The binder covers a patch of helices and adjoining loops, where hydrophobic side chains lie among charged and polar ones. This surface belongs to a TipAS antibiotic-recognition domain-containing protein from Gemmatimonadota, and the binder is a nanobody. All structures and outcomes here are computed predictions, plausible but untested by experiment.

Target sequence: MSRQRTRGPAAPATPSAFDQARDELFQHVISCGVIGSEPEHQQEWFDETMKYFAERYHELGSRQLAELRVLGERFAAPTKRPEPATA

Starting nanobody: QVQLQESGGGLVQAGGSLRLSCVASGRVSSSLPSVWFRQAPGKERKFVAAILPSIINYAESVKGRFTISRDNAKNTVHLQMNSLKPEDTAVYYCHSFDIEYMEEYWGKGTQVTVSS

Structure prediction before any mutation:
């Protein structure tokens, strides 16, 4: 059940740990139905989820994890365009 | 700056197919994460499909029927919708997120109507 460490010194053209974490976070945001959910629910979800990502991606420092969270939150709450439709 | 424009919507009978396109204009990164959402009348906006640099993902309700793809040369994302059902009726929105500038972009939506 343990996840195999994937990094070998000979691996060419691999995405960075940050890139992998970003893609995985976006995938979780999608699959867990977070997009468009209540803001309070999103905050709770990200609080828990970022703890999981901190454990999973040891290579990422606190600044990278904070940046990752901002990316995820922006991805999950794409409603900053409140322009009204024409009547 | 960046403008997204959807096309390809319309009215189709159940079982039919449509192909949506989302064209980005303006200055865009070549590998923007792109997502299709849909919103039925009186309902919340829901995820449909996403294309990321290394991952493609679909909502369970469309898996096996819809295919997302990207043409980087044309800055265009496509959604091929097959075996359409009345419950697929919605306005479909294209969304992109520019990681470099931390900005989101939306299209104005395209109506898809599937008659029984």
């Amino acid at each position: 059940m343990s996840r195999q460490r994937t990094r070998g010194p000979a691996a060419p053209a691999t995405p960075s740990a940050f890139d992998q974490a970003r893609d995985e976070l976006f995938q979780h945001v999608i699959s867990c139905g977070v997009i468009g959910s209540e803001p309070e629910h999103q905050q709770e979800w990200f609080d828990e989820t970022m703890k999981y990502f901190a454990e999973r991606y040891h290579e990422l420092g606190s600044r990278q994890l904070a940046e990752l969270r901002v990316l995820g939150e922006r991805f999950a709450a794409p409603t900053k365009r409140p322009e009204p439709a024409t009547a | 700056q960046v403008q997204l424009q959807e096309s390809g919507g319309g009215l189709v009978q159940a079982g039919g197919s449509l192909r949506l396109s989302c064209v980005a204009s303006g200055r865009v990164s070549s590998s923007l994460p792109s997502v299709w959402f849909r919103q039925a009348p009186g309902k919340e906006r829901k995820f449909v499909a996403a294309i990321l640099p290394s991952i493609i993902n679909y909502a369970e309700s469309v898996k096996g029927r819809f295919t997302i793809s990207r043409d980087n040369a044309k800055n265009t994302v496509h959604l091929q919708m097959n075996s359409l059902k009345p419950e697929d009726t919605a306005v479909y929105y294209c969304h992109s997120f520019d990681i470099e500038y931390m900005e989101e972009y939306w299209g104005k939506g395209t109506q898809v109507t599937v008659s029984s």

Numbering runs sequentially along each chain, without an antibody scheme. Every swap is made in the binder, on the best design so far, called the incumbent.

## Position 33

What does P to W at position 33, in CDR1, do?

Result: The mutant ranks worse. Proline only grazes target F26, and with tryptophan the binder cannot be placed reliably. The large ring may lack room.

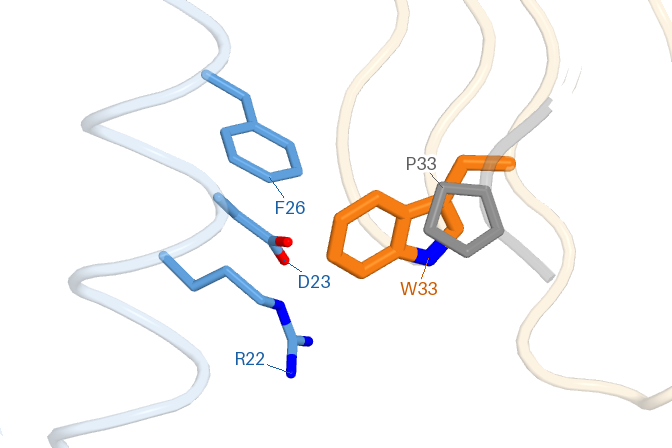
P to W at position 33, with the old side chain gray, the new one orange and target R22, D23 and F26 blue. Dashes in these pictures mark polar contacts in a single prediction; the text counts only contacts that most of the models share.

## Position 102

How does M to H at position 102, in CDR3, fare?

Result: It ranks about level with the incumbent. Methionine lies against target V70 and L71, while histidine keeps only L71. The binder repositions, and contacts gained and lost elsewhere may cancel out.

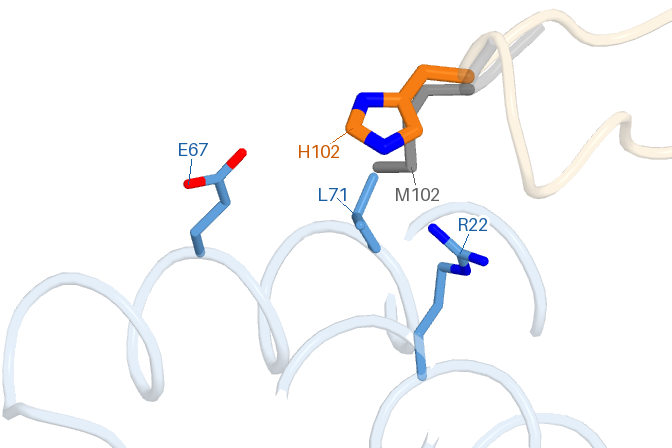
M to H at position 102 near target R22, E67 and L71, with the old binder overlaid on the new pose.

## Position 54

Does S to E at position 54, in CDR2, matter?

Result: The ranking hardly moves. Serine's hydrogen bond to target D23 disappears, and glutamate merely brushes target Q27. That bond seems dispensable, though other contacts also rearrange.

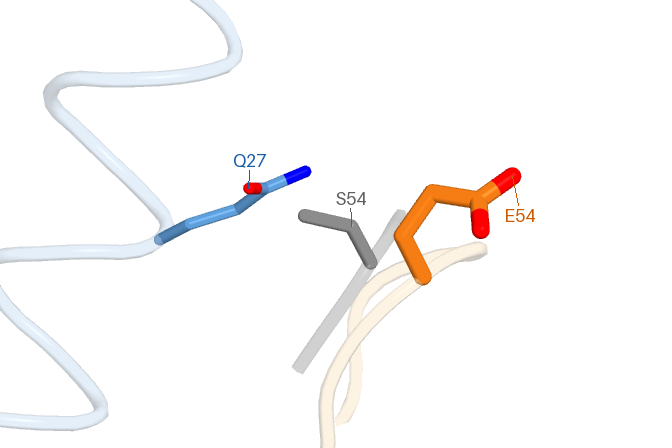
S to E at position 54 near target Q27, with the old binder overlaid on the new pose.

## Position 53

What follows from P to R at position 53, in CDR2?

Result: This mutant ranks far better and becomes the incumbent. Proline scarcely reaches target R22 and D23, whereas the long, positive arginine forms a salt bridge with D23. Charge pairing probably drives the gain, although the binder also resettles, bringing its P33, F47 and A50 against target F75, I35 and I30, respectively.

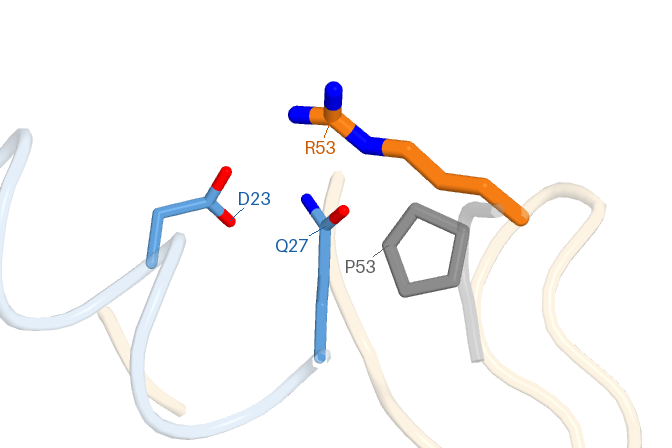
P to R at position 53 near target D23 and Q27, with the old binder overlaid on the new pose.

## Position 55

How about I to P at position 55, in CDR2?

Result: It ranks far worse. Isoleucine rests against target Q27, I30 and S31, but proline holds no lasting contact, and binder L52 loses target I30. Proline's constrained backbone may also distort the loop.

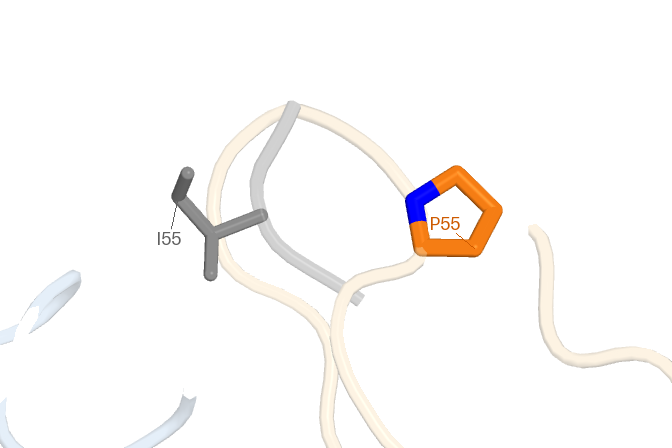
I to P at position 55, with the old binder overlaid on the new pose and no target residue near enough to draw.

## Position 56

What does I to F at position 56, in CDR2, do?

Result: The ranking is essentially unchanged. Both side chains only skim target I30, so the aromatic ring appears to add little.

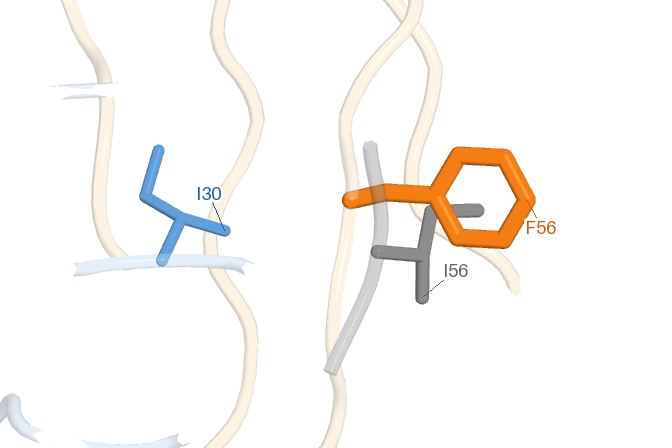
I to F at position 56 beside target I30.

## Position 97

Where does F to Y at position 97, in CDR3, rank?

Result: About even with the incumbent. Phenylalanine contacts target F26, R74 and F75, and tyrosine retains F26 and R74. Keeping an aromatic ring seems sufficient in this design.

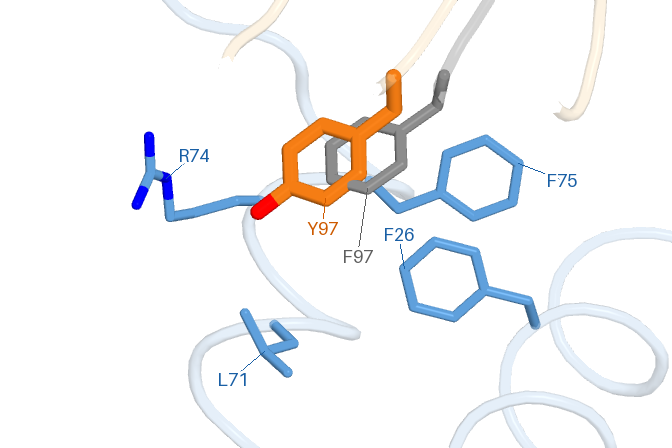
F to Y at position 97 among target F26, L71, R74 and F75.

## Position 101

Does Y to W at position 101, in CDR3, change things?

Result: The mutant ranks much the same. Tyrosine has no consistent partner, while tryptophan meets target R3 through packing and a backbone hydrogen bond. R3 lies outside the main patch, which may explain why this counts for little.

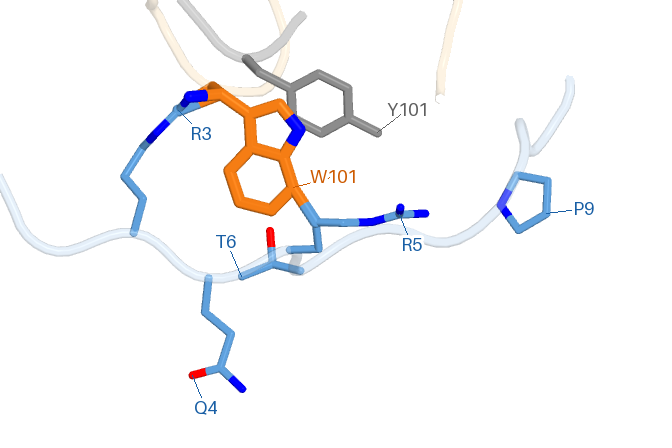
Y to W at position 101 near target R3, Q4, R5, T6 and P9.

## Position 97 again

What follows from F to G at position 97?

Result: A far worse ranking. Without the ring that meets target F26, R74 and F75, only a faint contact with F75 remains. The binder moves, and its N57 loses a hydrogen bond to the backbone of target S31. Glycine probably leaves a cavity in the interface.

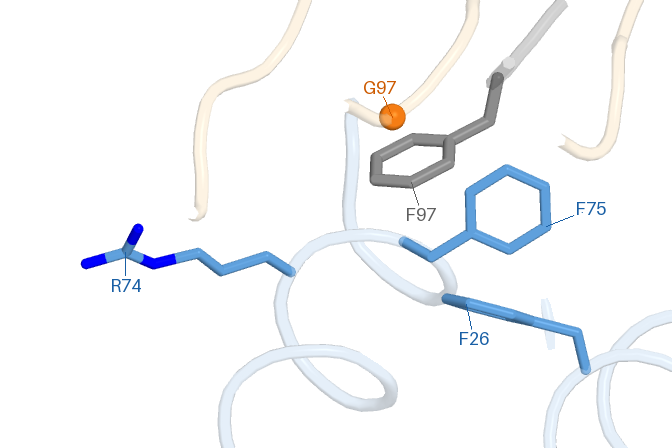
F to G at position 97 among target F26, R74 and F75.

## Position 102 again

How about M to A at position 102?

Result: The mutant ranks better and takes over as incumbent, carrying R53 with it. Methionine leans on target L71, while alanine only grazes target L71 and R74. The contacts do not explain the gain, though a small side chain may fit more easily than methionine or histidine.

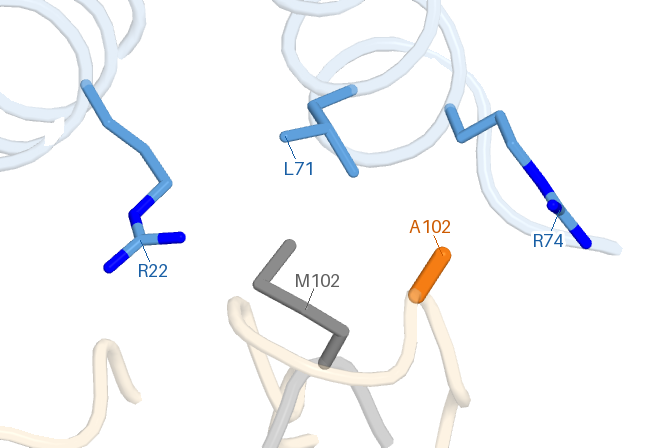
M to A at position 102 near target R22, L71 and R74.

## Position 52

How does L to I at position 52, in CDR2, fare?

Result: It ranks worse. Leucine spans target F26, Q27 and I30, and isoleucine loses F26. The two are equal in size, so branching closer to the backbone probably puts that ring out of reach.

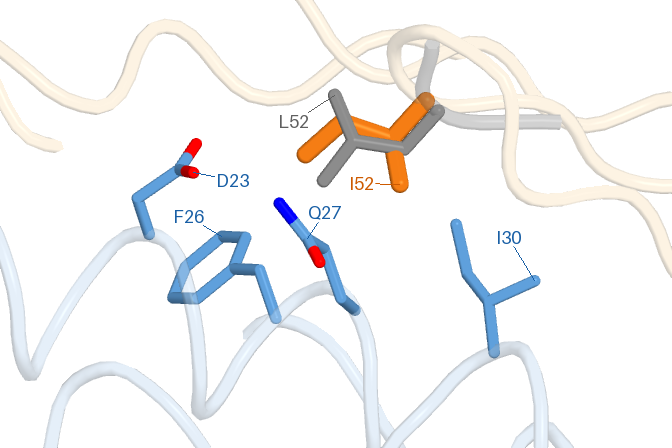
L to I at position 52 beside target D23, F26, Q27 and I30.

## Position 99

What does I to E at position 99, in CDR3, do?

Result: It leaves the ranking about where it is. Both residues lie against target R22 and F26. Glutamate might suit the positive R22, but it also comes near the negative target D23, possibly offsetting any benefit.

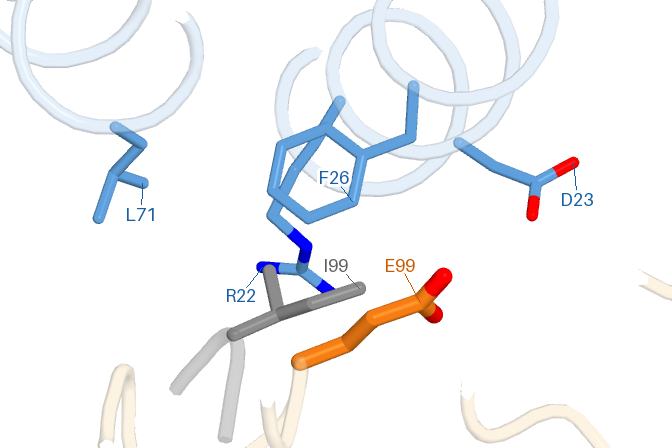
I to E at position 99 near target R22, D23, F26 and L71.

## Position 97 with A102

Where does F to Y at position 97 rank now that the binder carries A102?

Result: This time it ranks worse. Both rings contact target F26, R74 and F75, so the contacts offer no explanation. Tolerance for the added hydroxyl may depend on the rest of CDR3.

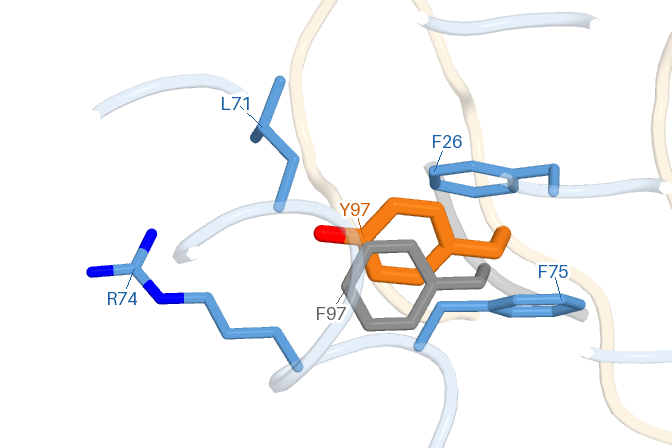
F to Y at position 97 among target F26, L71, R74 and F75.

## Valine at position 97

How about F to V at position 97?

Result: Valine ranks worse. It keeps target F75 but loses F26 and R74, while binder A102 and E104 pick up contacts. Hydrophobicity alone seems insufficient without the reach of a ring.

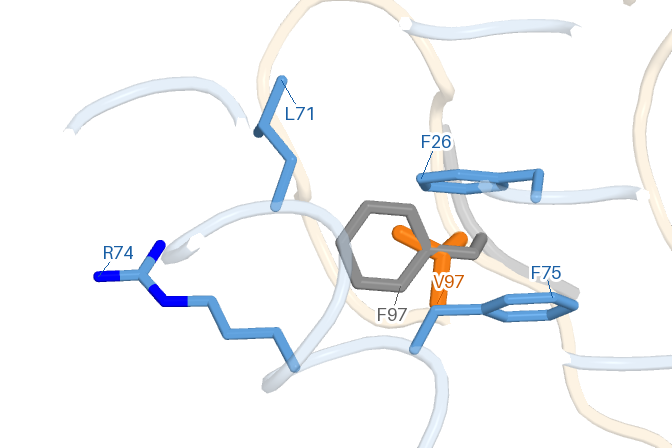
F to V at position 97 among target F26, L71, R74 and F75.

## Position 51

Does I to L at position 51, in CDR2, matter?

Result: Mutant and incumbent rank roughly alike. Either residue has only glancing contact with target I30, so the change in shape probably has little bearing on the interface.

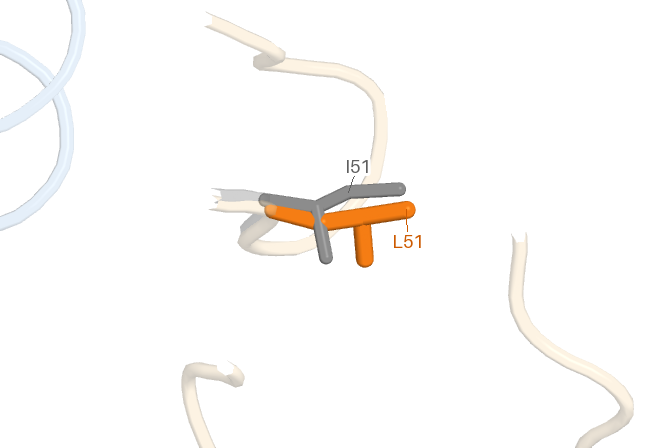
I to L at position 51, with no target residue near enough to draw.

## Position 50

What follows from A to R at position 50, in CDR2?

Result: The swap ranks far worse. Alanine sits against target I30, and with arginine no dependable binding arrangement emerges. A long, charged side chain probably cannot fit against this hydrophobic spot.

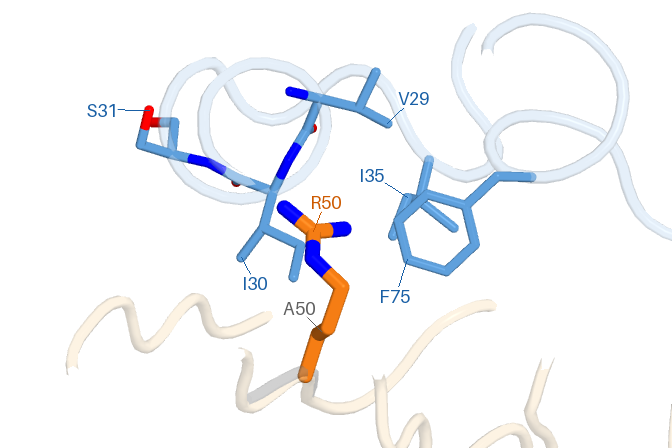
A to R at position 50 near target V29, I30, S31, I35 and F75, with the mutant overlaid on the earlier pose.

## Position 52 again

How does L to Y at position 52 fare?

Result: It ranks better and becomes the incumbent. Tyrosine gives up leucine's contact with target I30, keeps F26 and Q27, and adds packing and a hydrogen bond with D23. Binder R45 also gains a hydrogen bond to the backbone of target P78. A ring with a polar tip plausibly suits this spot, holding the F26 contact that isoleucine loses while reaching the aspartate.

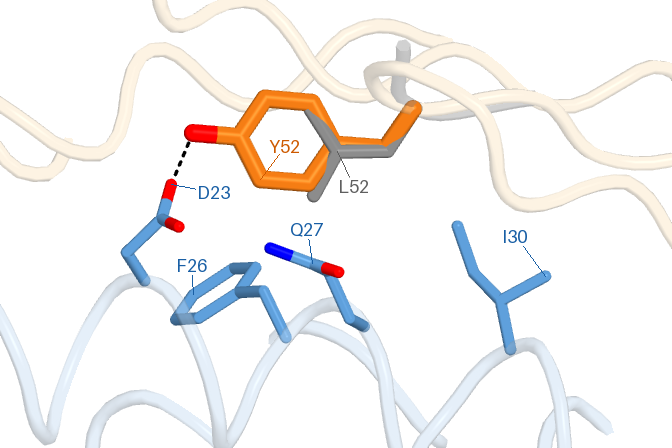
L to Y at position 52 beside target D23, F26, Q27 and I30.

## The best design

The overall best ranks far better than the starting nanobody. It carries P to R at position 53, M to A at position 102 and L to Y at position 52, and its interface is predicted with confidence.

Final sequence: QVQLQESGGGLVQAGGSLRLSCVASGRVSSSLPSVWFRQAPGKERKFVAAIYRSIINYAESVKGRFTISRDNAKNTVHLQMNSLKPEDTAVYYCHSFDIEYAEEYWGKGTQVTVSS

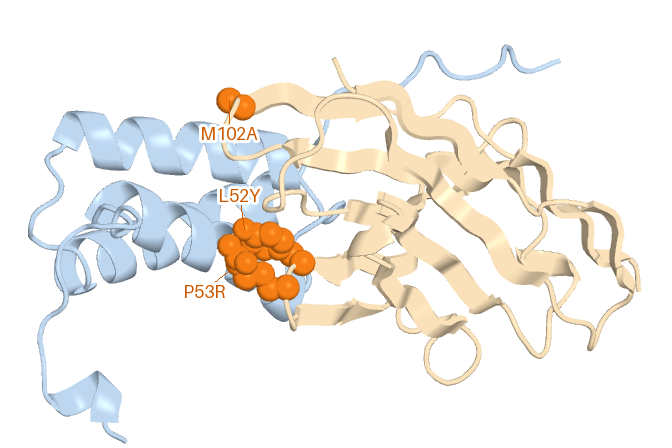
The whole final complex, with the target pale blue, the binder pale orange and the side chains that differ from the start as orange spheres.

## What does this target want from a binder?

The predictions favor polar partners for target D23 next to aromatic packing on target F26. In the binder, that means arginine at 53 for the salt bridge, tyrosine at 52 to reach both residues, and phenylalanine at 97 against target F26, L71, R74 and F75. They also favor isoleucine at 55 along target Q27, I30 and S31, and small side chains at binder positions 50 and 102.

In the final model, target R74 makes a backbone hydrogen bond with binder A102 and a salt bridge with binder E104. The binder's framework residues F37, R45, F47 and W106 cover the target loops around I35 and P78, though no swap tests them or E104.

The predictions argue against bulk at binder positions 33 and 50, proline at 55, isoleucine at 52 and small residues at 97, where even tyrosine is at best neutral. The swaps tried at 51, 54, 56, 99 and 101 make little difference, even where they add a contact.